# A nanobody against a DUF4939 domain-containing protein

The target was a DUF4939 domain-containing protein from Salvator merianae, possibly a single domain of it.

Target sequence: MRGCPEHAAGDHHPPMTSQEKPTPKLLLLPEKFDGSRDQLPAFLAQAQLYMQLRPEDFPSDHVKVAFLIGHLTGPAAKWAMPYLLQPSPLLANLNGFMQAMRETWGDPVQAETANRQVR

Starting nanobody: QVQLVESGGGSVQAGGSLRLSCAASGSIFSIYVMGWYRQAPGKQRELVAAIDSDGDTYYADFVKGRFTISRDNAKNTVYLQMNSLKPEDTAVYYCKALVQRSPRNFELYSYWGQGTQVTVSS

The predicted pose of the binder on its target:
């Protein structure tokens, strides 16, 4: 099903237009991620599901990356802070930002086998 | 809609101290992060220090141990305490804030102050 709002009427996408149906339990905000490596896959999966269920609240990768960073704490928040504050193309690239998190906090075996992050 | 006002700049002798302030006002739900940048003549603007809403801090390597960033959330104000100042710290210092303007819109809006001059004499 295509979620095409009446785009032709104007460039308005108020974040408040999506009134959700009776509260499904799948709409919980993700727990903040503190850098615990075993929690990274669950954190990313929960954050992606949350955003997928509310597409009108997440109109761009820039907003999606900001959402992820807002749910980081402790060491993970400190790691992410330069991305917010210096020019980084990853702020506009959700998949790239999530991959940077996997390279930093993910399974060392997966990071080693899947990945050329230094290049 | 959101305004950042810096203060506390000025001239000081090497080894001295200054405290910069940056107050944010306007349509603010939350300030995700505030930071200080500096730009010396002929150089690129560079991040100095930052602090997020939880109080987590980041410092550039060149300022470690001399500068301290802090935040007063009730006043939407960030401070940069600068100690042991050196002539190479001479620059215009800019405040930046990344602001969420409503609780259900996670878009971050970037705001800059006008800058405050810091001059450190030998």
């Amino acid at each position: 099903m295509r979620g095409c709002p009446e785009h032709a009427a104007g460039d308005h996408h108020p974040p408040m237009t999506s009134q959700e149906k009776p509260t499904p339990k799948l709409l919980l905000l993700p727990e903040k991620f503190d850098g615990s490596r075993d929690q990274l896959p669950a954190f990313l999966a929960q954050a992606q599901l949350y955003m997928q269920l509310r597409p009108e609240d997440f109109p761009s990768d820039h907003v999606k990356v900001a959402f992820l960073i807002g749910h980081l704490t402790g060491p993970a928040a400190k790691w992410a802070m330069p991305y917010l504050l210096q020019p980084s193309p990853l702020l506009a690239n959700l998949n790239g930002f999530m991959q940077a998190m996997r390279e930093t906090w993910g399974d060392p075996v997966q990071a080693e086998t899947a990945n050329r992050q230094v290049r | 809609q959101v305004q950042l006002v810096e203060s506390g700049g000025g001239s000081v002798q090497a080894g001295g101290s200054l405290r910069l302030s940056c107050a944010a006002s306007g349509s603010i739900f939350s300030i995700y992060v505030m930071g200080w940048y500096r730009q010396a003549p002929g150089k690129q603007r560079e991040l100095v220090a930052a602090i997020d809403s939880d109080g987590d801090t980041y410092y550039a390597d060149f300022v470690k141990g001399r500068f301290t960033i802090s935040r007063d959330n009730a006043k939407n104000t960030v401070y940069l305490q600068m100690n042991s100042l050196k002539p190479e710290d001479t620059a215009v210092y800019y405040c930046k804030a990344l602001v969420q303007r409503s609780p259900r819109n996670f878009e971050l809006y970037s705001y800059w102050g006008q800058g405050t001059q810091v001059t450190v004499s030998s």

The site was mostly helical. Binder CDR3 residues Phe106, Glu107 and Leu108 covered target Phe58, Val63, Ala66 and Phe67, while binder Tyr32 in CDR1 rested on target Gly70. The binder's CDR2, framework and Leu98 gathered around target Met81, Leu84 and Leu85.

Numbering is sequential along each chain and follows no antibody scheme. All structures were computed rather than measured, so every effect on binding is a prediction. Each variant was compared with the reference, the best design up to that point.

## 1. Position 57

In a word, the prediction for isoleucine in place of Thr57 was "better". This CDR2 threonine had grazed target Met81, and isoleucine only brushed Met81 and Lys78, suggesting an indirect benefit. Binder Asp56 traded target Lys78 for contact with Ala77 and a hydrogen bond to the Gly74 backbone, although binder Val33 and Ala50 lost some packing. This variant became the reference.

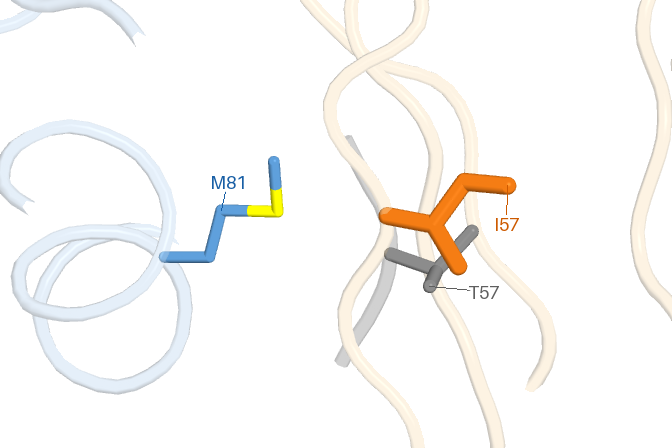
Isoleucine (orange) in place of Thr57 (gray), with target Met81 (blue). Throughout, dashed lines are the polar contacts of just the one model drawn; the text follows the consensus of the predictions, so the two can differ.

## 2. Position 52

Carrying tyrosine in place of Asp52, the binder was expected to attach far less firmly. The CDR2 aspartate had lain against target Met81, whereas the variant had no reliable placement. The ring may have been too bulky there.

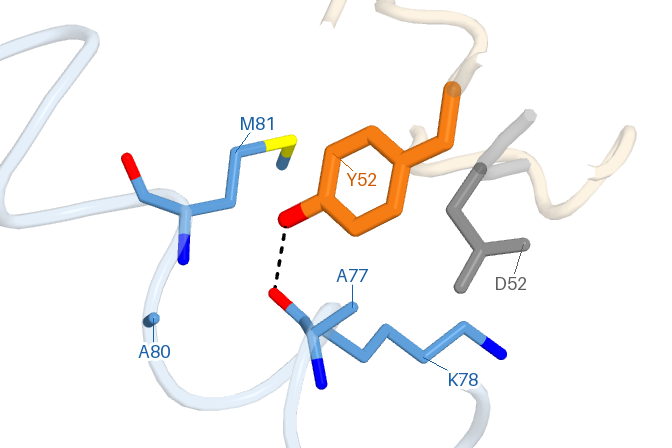
Tyrosine in place of Asp52, near target Ala77, Lys78 and Met81.

## 3. Positions 52 and 56

With asparagine in place of Asp52 and leucine in place of Asp56, predicted affinity fell sharply. Asn52 still met target Met81. Leu56 lay against target Gly74 and Ala77, but the hydrogen bond to Gly74 was gone. Losing that bond or either negative charge could have mattered.

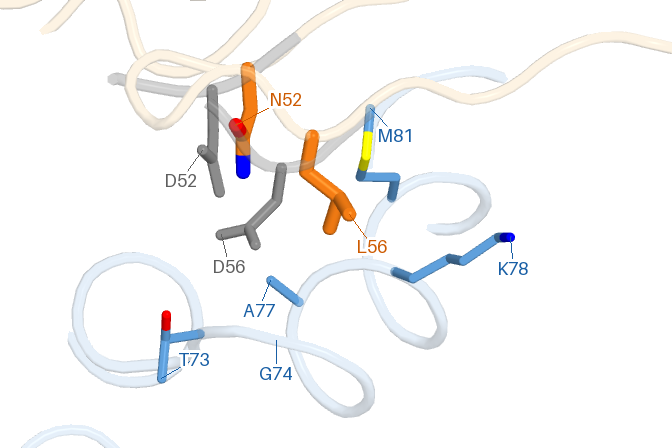
Asparagine and leucine in place of Asp52 and Asp56, near target Gly74, Ala77 and Met81.

## 4. Positions 32 and 56

For histidine in place of Tyr32 and tyrosine in place of Asp56, the computed verdict was "far worse". Binder position 32 moved from target Gly70 to Ile69. Tyr56 kept a hydrogen bond to target Gly74 but left Ala77, and binder Val33 and Leu47 lost target Leu85 and Gln86, respectively. Neither substitution could be blamed alone.

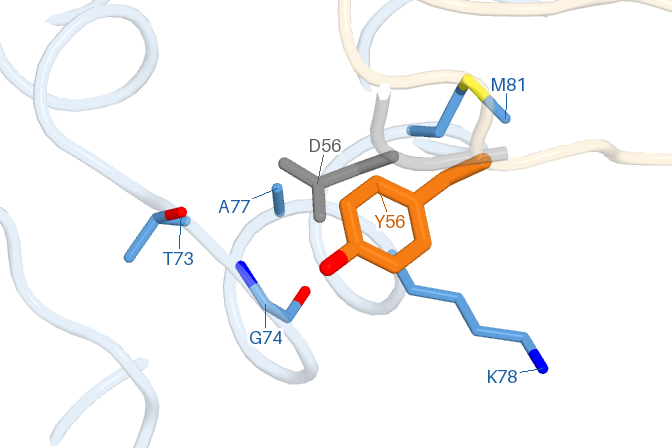
Tyrosine in place of Asp56, near target Gly74 and Ala77.

## 5. Positions 106 and 108

Given methionine in place of Phe106 and phenylalanine in place of Leu108, the binder was predicted to hold much less firmly. Phe106 had nestled among target Tyr50, Asp57, Phe58 and Phe67, and methionine retained only Phe67. Position 108 stayed on target Ala66. A ring probably suited the aromatic cluster better, though added bulk at 108 may also have hurt.

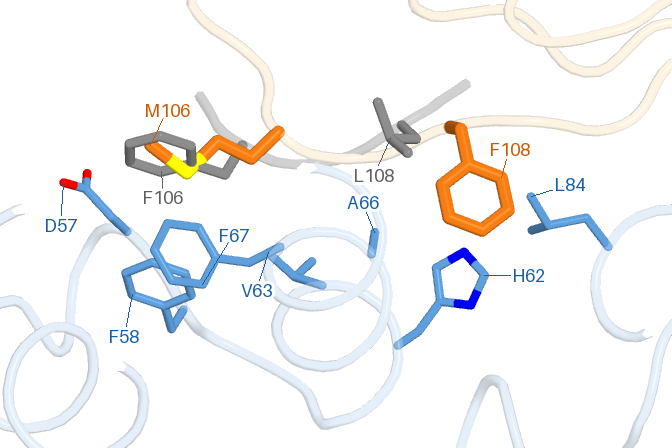
Methionine and phenylalanine in place of Phe106 and Leu108, near target Phe58, Ala66 and Phe67.

## 6. Position 98

With tryptophan in place of Leu98, modelled affinity dropped far below the reference. This CDR3 leucine had made hydrophobic contact with target Leu84 and Leu85. No dependable pose emerged, suggesting that the larger ring was poorly accommodated in this particular binder.

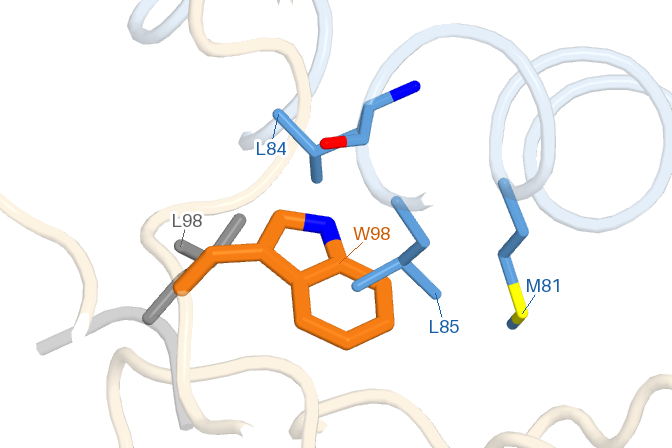
Tryptophan in place of Leu98, overlaid on the reference pose near target Leu84 and Leu85.

## 7. Positions 50 and 96

Tryptophan in place of Ala50 with aspartate in place of Lys96 was, in short, predicted to be much worse. Ala50 had lightly touched target Met81 and Leu85, and Lys96 had skimmed target Leu84 and Leu85. The variant could not be placed with confidence, leaving crowding and charge reversal as possible causes.

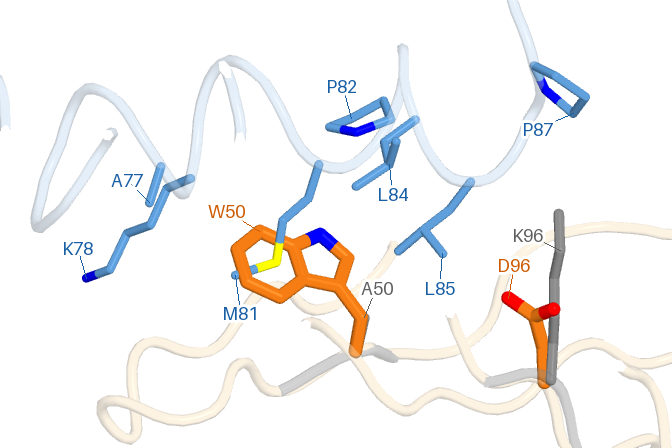
Tryptophan and aspartate in place of Ala50 and Lys96, overlaid on the reference pose near target Met81, Leu84 and Leu85.

## 8. Positions 32 and 58

Bearing aspartate in place of Tyr32 and alanine in place of Tyr58, the binder was expected to grip far more weakly. Tyr32 had covered target Gly70, and Tyr58 in CDR2 had covered target Met81 and Pro82. No convincing complex formed, perhaps because too much packing surface went with the rings.

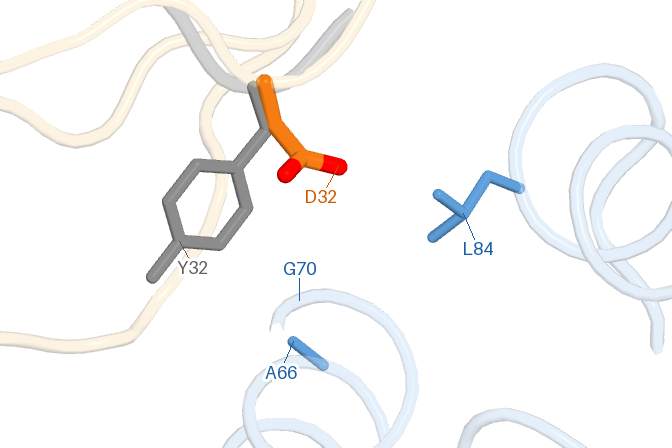
Aspartate in place of Tyr32, near target Ala66, Gly70 and Leu84.

## 9. Positions 32 and 98

With histidine in place of Tyr32 and tryptophan in place of Leu98, predicted affinity increased, and this variant became the reference. The pose shifted: His32 met target Ile69 instead of Gly70, while Trp98 kept leucine's partners, target Leu84 and Leu85. Binder Glu107 gained a hydrogen bond to target His62. Binder Ala50 and Tyr58 settled onto target Leu85, while binder Val33, Tyr37 and Leu47 lost some packing.

Only His32 separated this design from variant 6, so the fate of Trp98 depended on position 32. The smaller histidine may have allowed a pose with room for tryptophan.

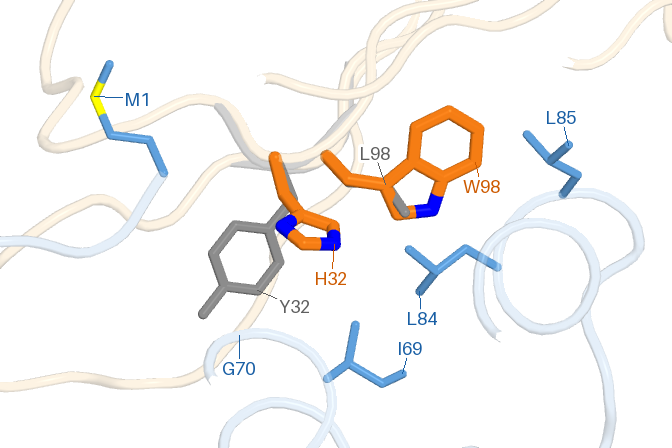
Histidine and tryptophan in place of Tyr32 and Leu98, near target Ile69, Leu84 and Leu85, with the old binder overlaid on the new pose.

## 10. Position 104

The prediction for asparagine in place of Arg104 came down to "far worse". The CDR3 arginine had leaned on Ala9 in a target loop, whereas asparagine only skimmed target Pro22, Arg54 and Asp57. The pose shifted and binder Glu107 lost its bond to target His62, so arginine's reach may have helped position CDR3.

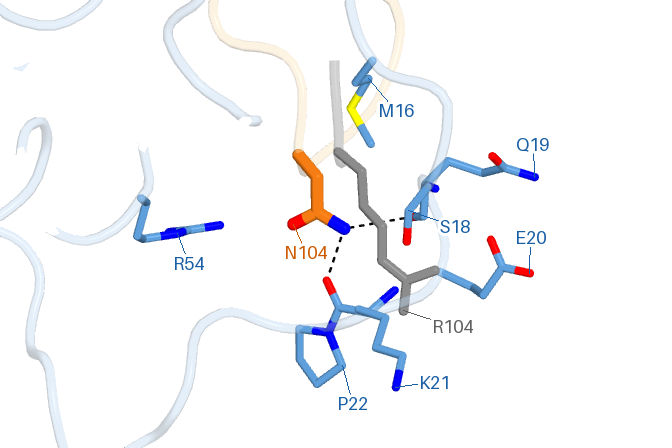
Asparagine in place of Arg104, near target Pro22 and Arg54, with the old binder overlaid on the new pose.

## 11. Positions 56 and 106

Carrying methionine in place of Asp56 and lysine in place of Phe106, the binder was predicted to attach much less firmly. Asp56 had been lying against target Lys78, and Phe106 against target Tyr50, Phe58 and Phe67. The variant found no trustworthy pose. Placing a charge among aromatic rings and removing an acid beside a lysine were both plausible costs.

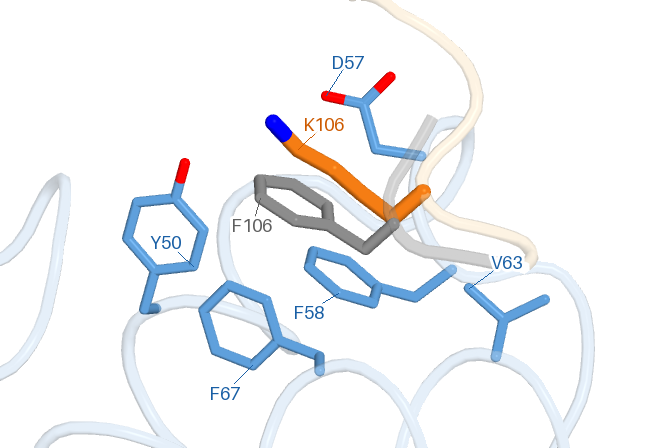
Lysine in place of Phe106, near target Tyr50, Phe58 and Phe67.

## 12. Positions 53 and 54

With alanine in place of Ser53 and asparagine in place of Asp54, computed affinity decreased. CDR2 position 53 had no stable target contact before or after. Asp54 had hydrogen-bonded to target Thr73, which asparagine merely grazed, suggesting that the carboxylate was the better acceptor.

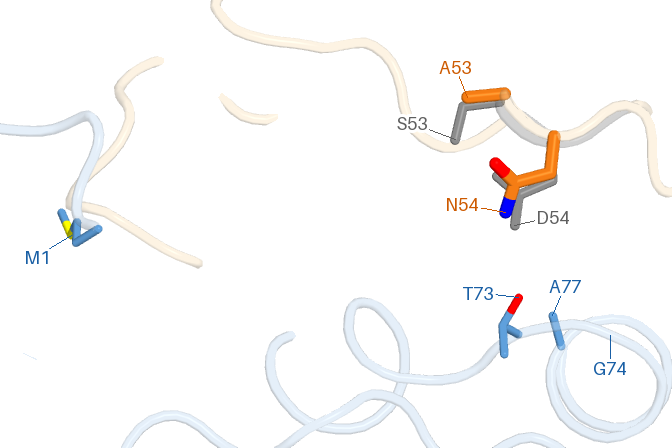
Alanine and asparagine in place of Ser53 and Asp54, near target Thr73 and Gly74.

## 13. Positions 52 and 108

For asparagine in place of Asp52 and valine in place of Leu108, the one-word prediction was "worse". They kept their respective partners, target Met81 and Ala66, but the pose moved. Binder His32 left target Ile69, and binder Glu107 lost its bond to target His62. New contacts, including a bond from binder Asp56 to the target Gly74 backbone, apparently did not compensate.

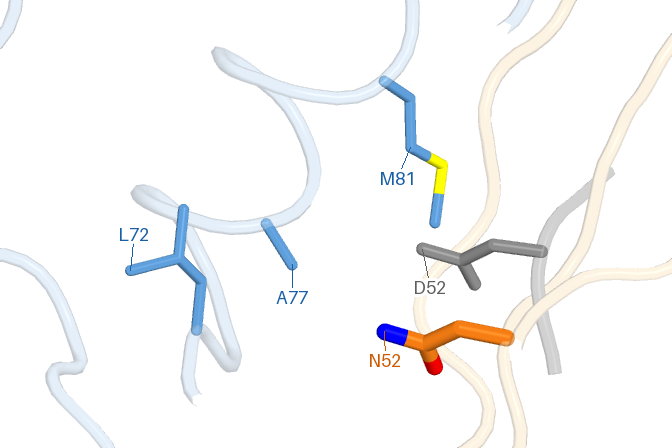
Asparagine in place of Asp52, near target Leu72, Ala77 and Met81.

## 14. Positions 29 and 104

Given serine in place of Phe29 and threonine in place of Arg104, the binder was expected to hold far less tightly. Thr104 gave up target Ala9 and only brushed Asp57, and the bond to target His62 vanished, echoing variant 10. Neither residue at CDR1 position 29 engaged the target steadily, though phenylalanine may have supported its own loop.

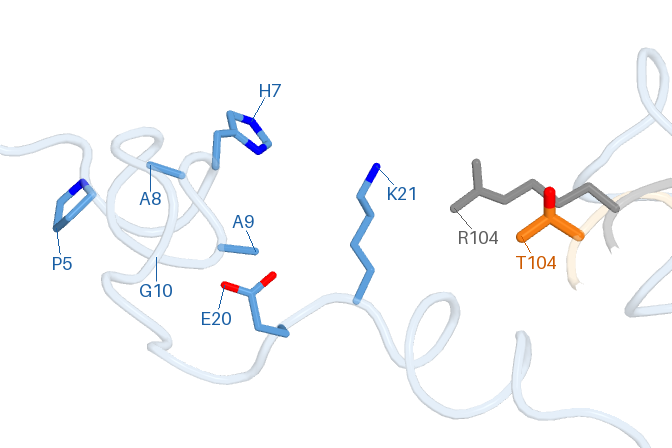
Threonine in place of Arg104, near target His7, Ala9 and Gly10.

## 15. Positions 50 and 107

With proline in place of Ala50 and arginine in place of Glu107, predicted affinity fell steeply. Ala50 had touched target Leu85, while Glu107 had bonded to target His62 and rested on Val63. No reliable pose remained. Proline could have distorted the backbone, and arginine's side chain could not replace glutamate as an acceptor.

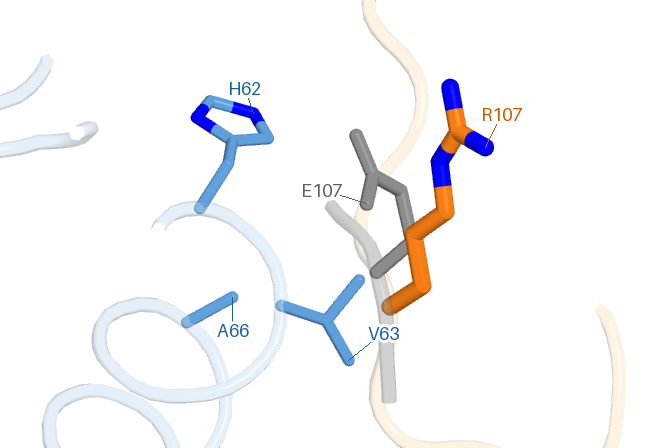
Arginine in place of Glu107, overlaid on the reference pose near target His62 and Val63.

## 16. Positions 54 and 107

Tryptophan in place of Asp54 with glutamine in place of Glu107 was, in a word, "worse" by prediction. In a shifted pose, position 54 exchanged its bond to target Thr73 for packing against Ala77. Gln107 kept target Val63 but bonded to the Asp57 backbone instead of His62. The original polar pairings seemed preferable, though their contributions were not separated.

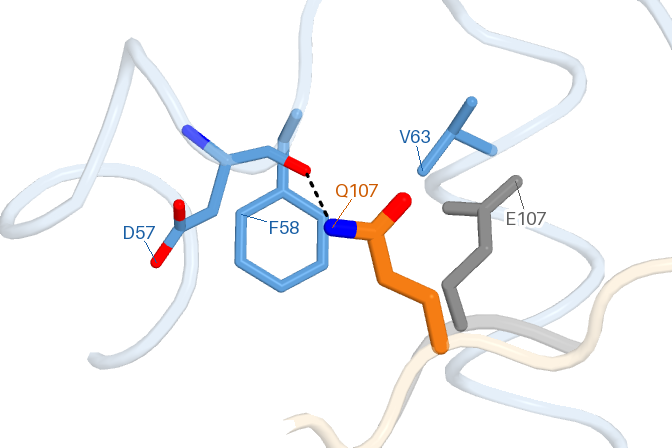
Glutamine in place of Glu107, near target Asp57, Phe58 and Val63, with the old binder overlaid on the new pose.

## What the predictions favored

The best design was variant 9, combining Ile57, His32 and Trp98. It was predicted to bind far better than the starting nanobody, with moderate confidence in the modelled interface.

Final sequence: QVQLVESGGGSVQAGGSLRLSCAASGSIFSIHVMGWYRQAPGKQRELVAAIDSDGDIYYADFVKGRFTISRDNAKNTVYLQMNSLKPEDTAVYYCKAWVQRSPRNFELYSYWGQGTQVTVSS

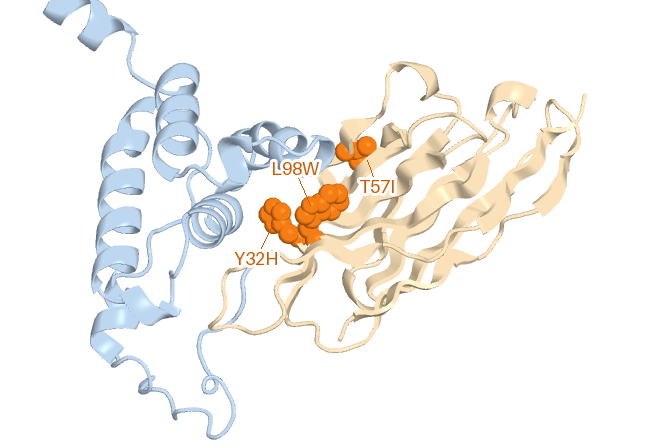
The final complex, with the target pale blue, the binder pale orange and the substituted side chains as orange spheres.

The predictions favored hydrophobic cover for two target patches. Target Tyr50, Phe58 and Phe67 took the aromatic ring of binder Phe106, with binder Leu108 nearby on target Ala66. The stretch from target Met81 to Leu85 took the binder's small Ala50 and aromatic Tyr58 and Trp98, the last favored only alongside His32. Isoleucine was preferred to threonine at peripheral binder position 57.

Around these patches, the models favored the binder's long Arg104 against target Ala9, and acidic binder side chains: Glu107 and Asp54 bonding to target His62 and Thr73, and Asp52 and Asp56 beside target Met81 and Lys78. They disfavored bulky rings at binder positions 50 and 52, shorter residues at 104, loss of the ring at 106, and replacement of those acids. Many of these warnings came from paired substitutions, so they applied more securely to the pairs than to either member.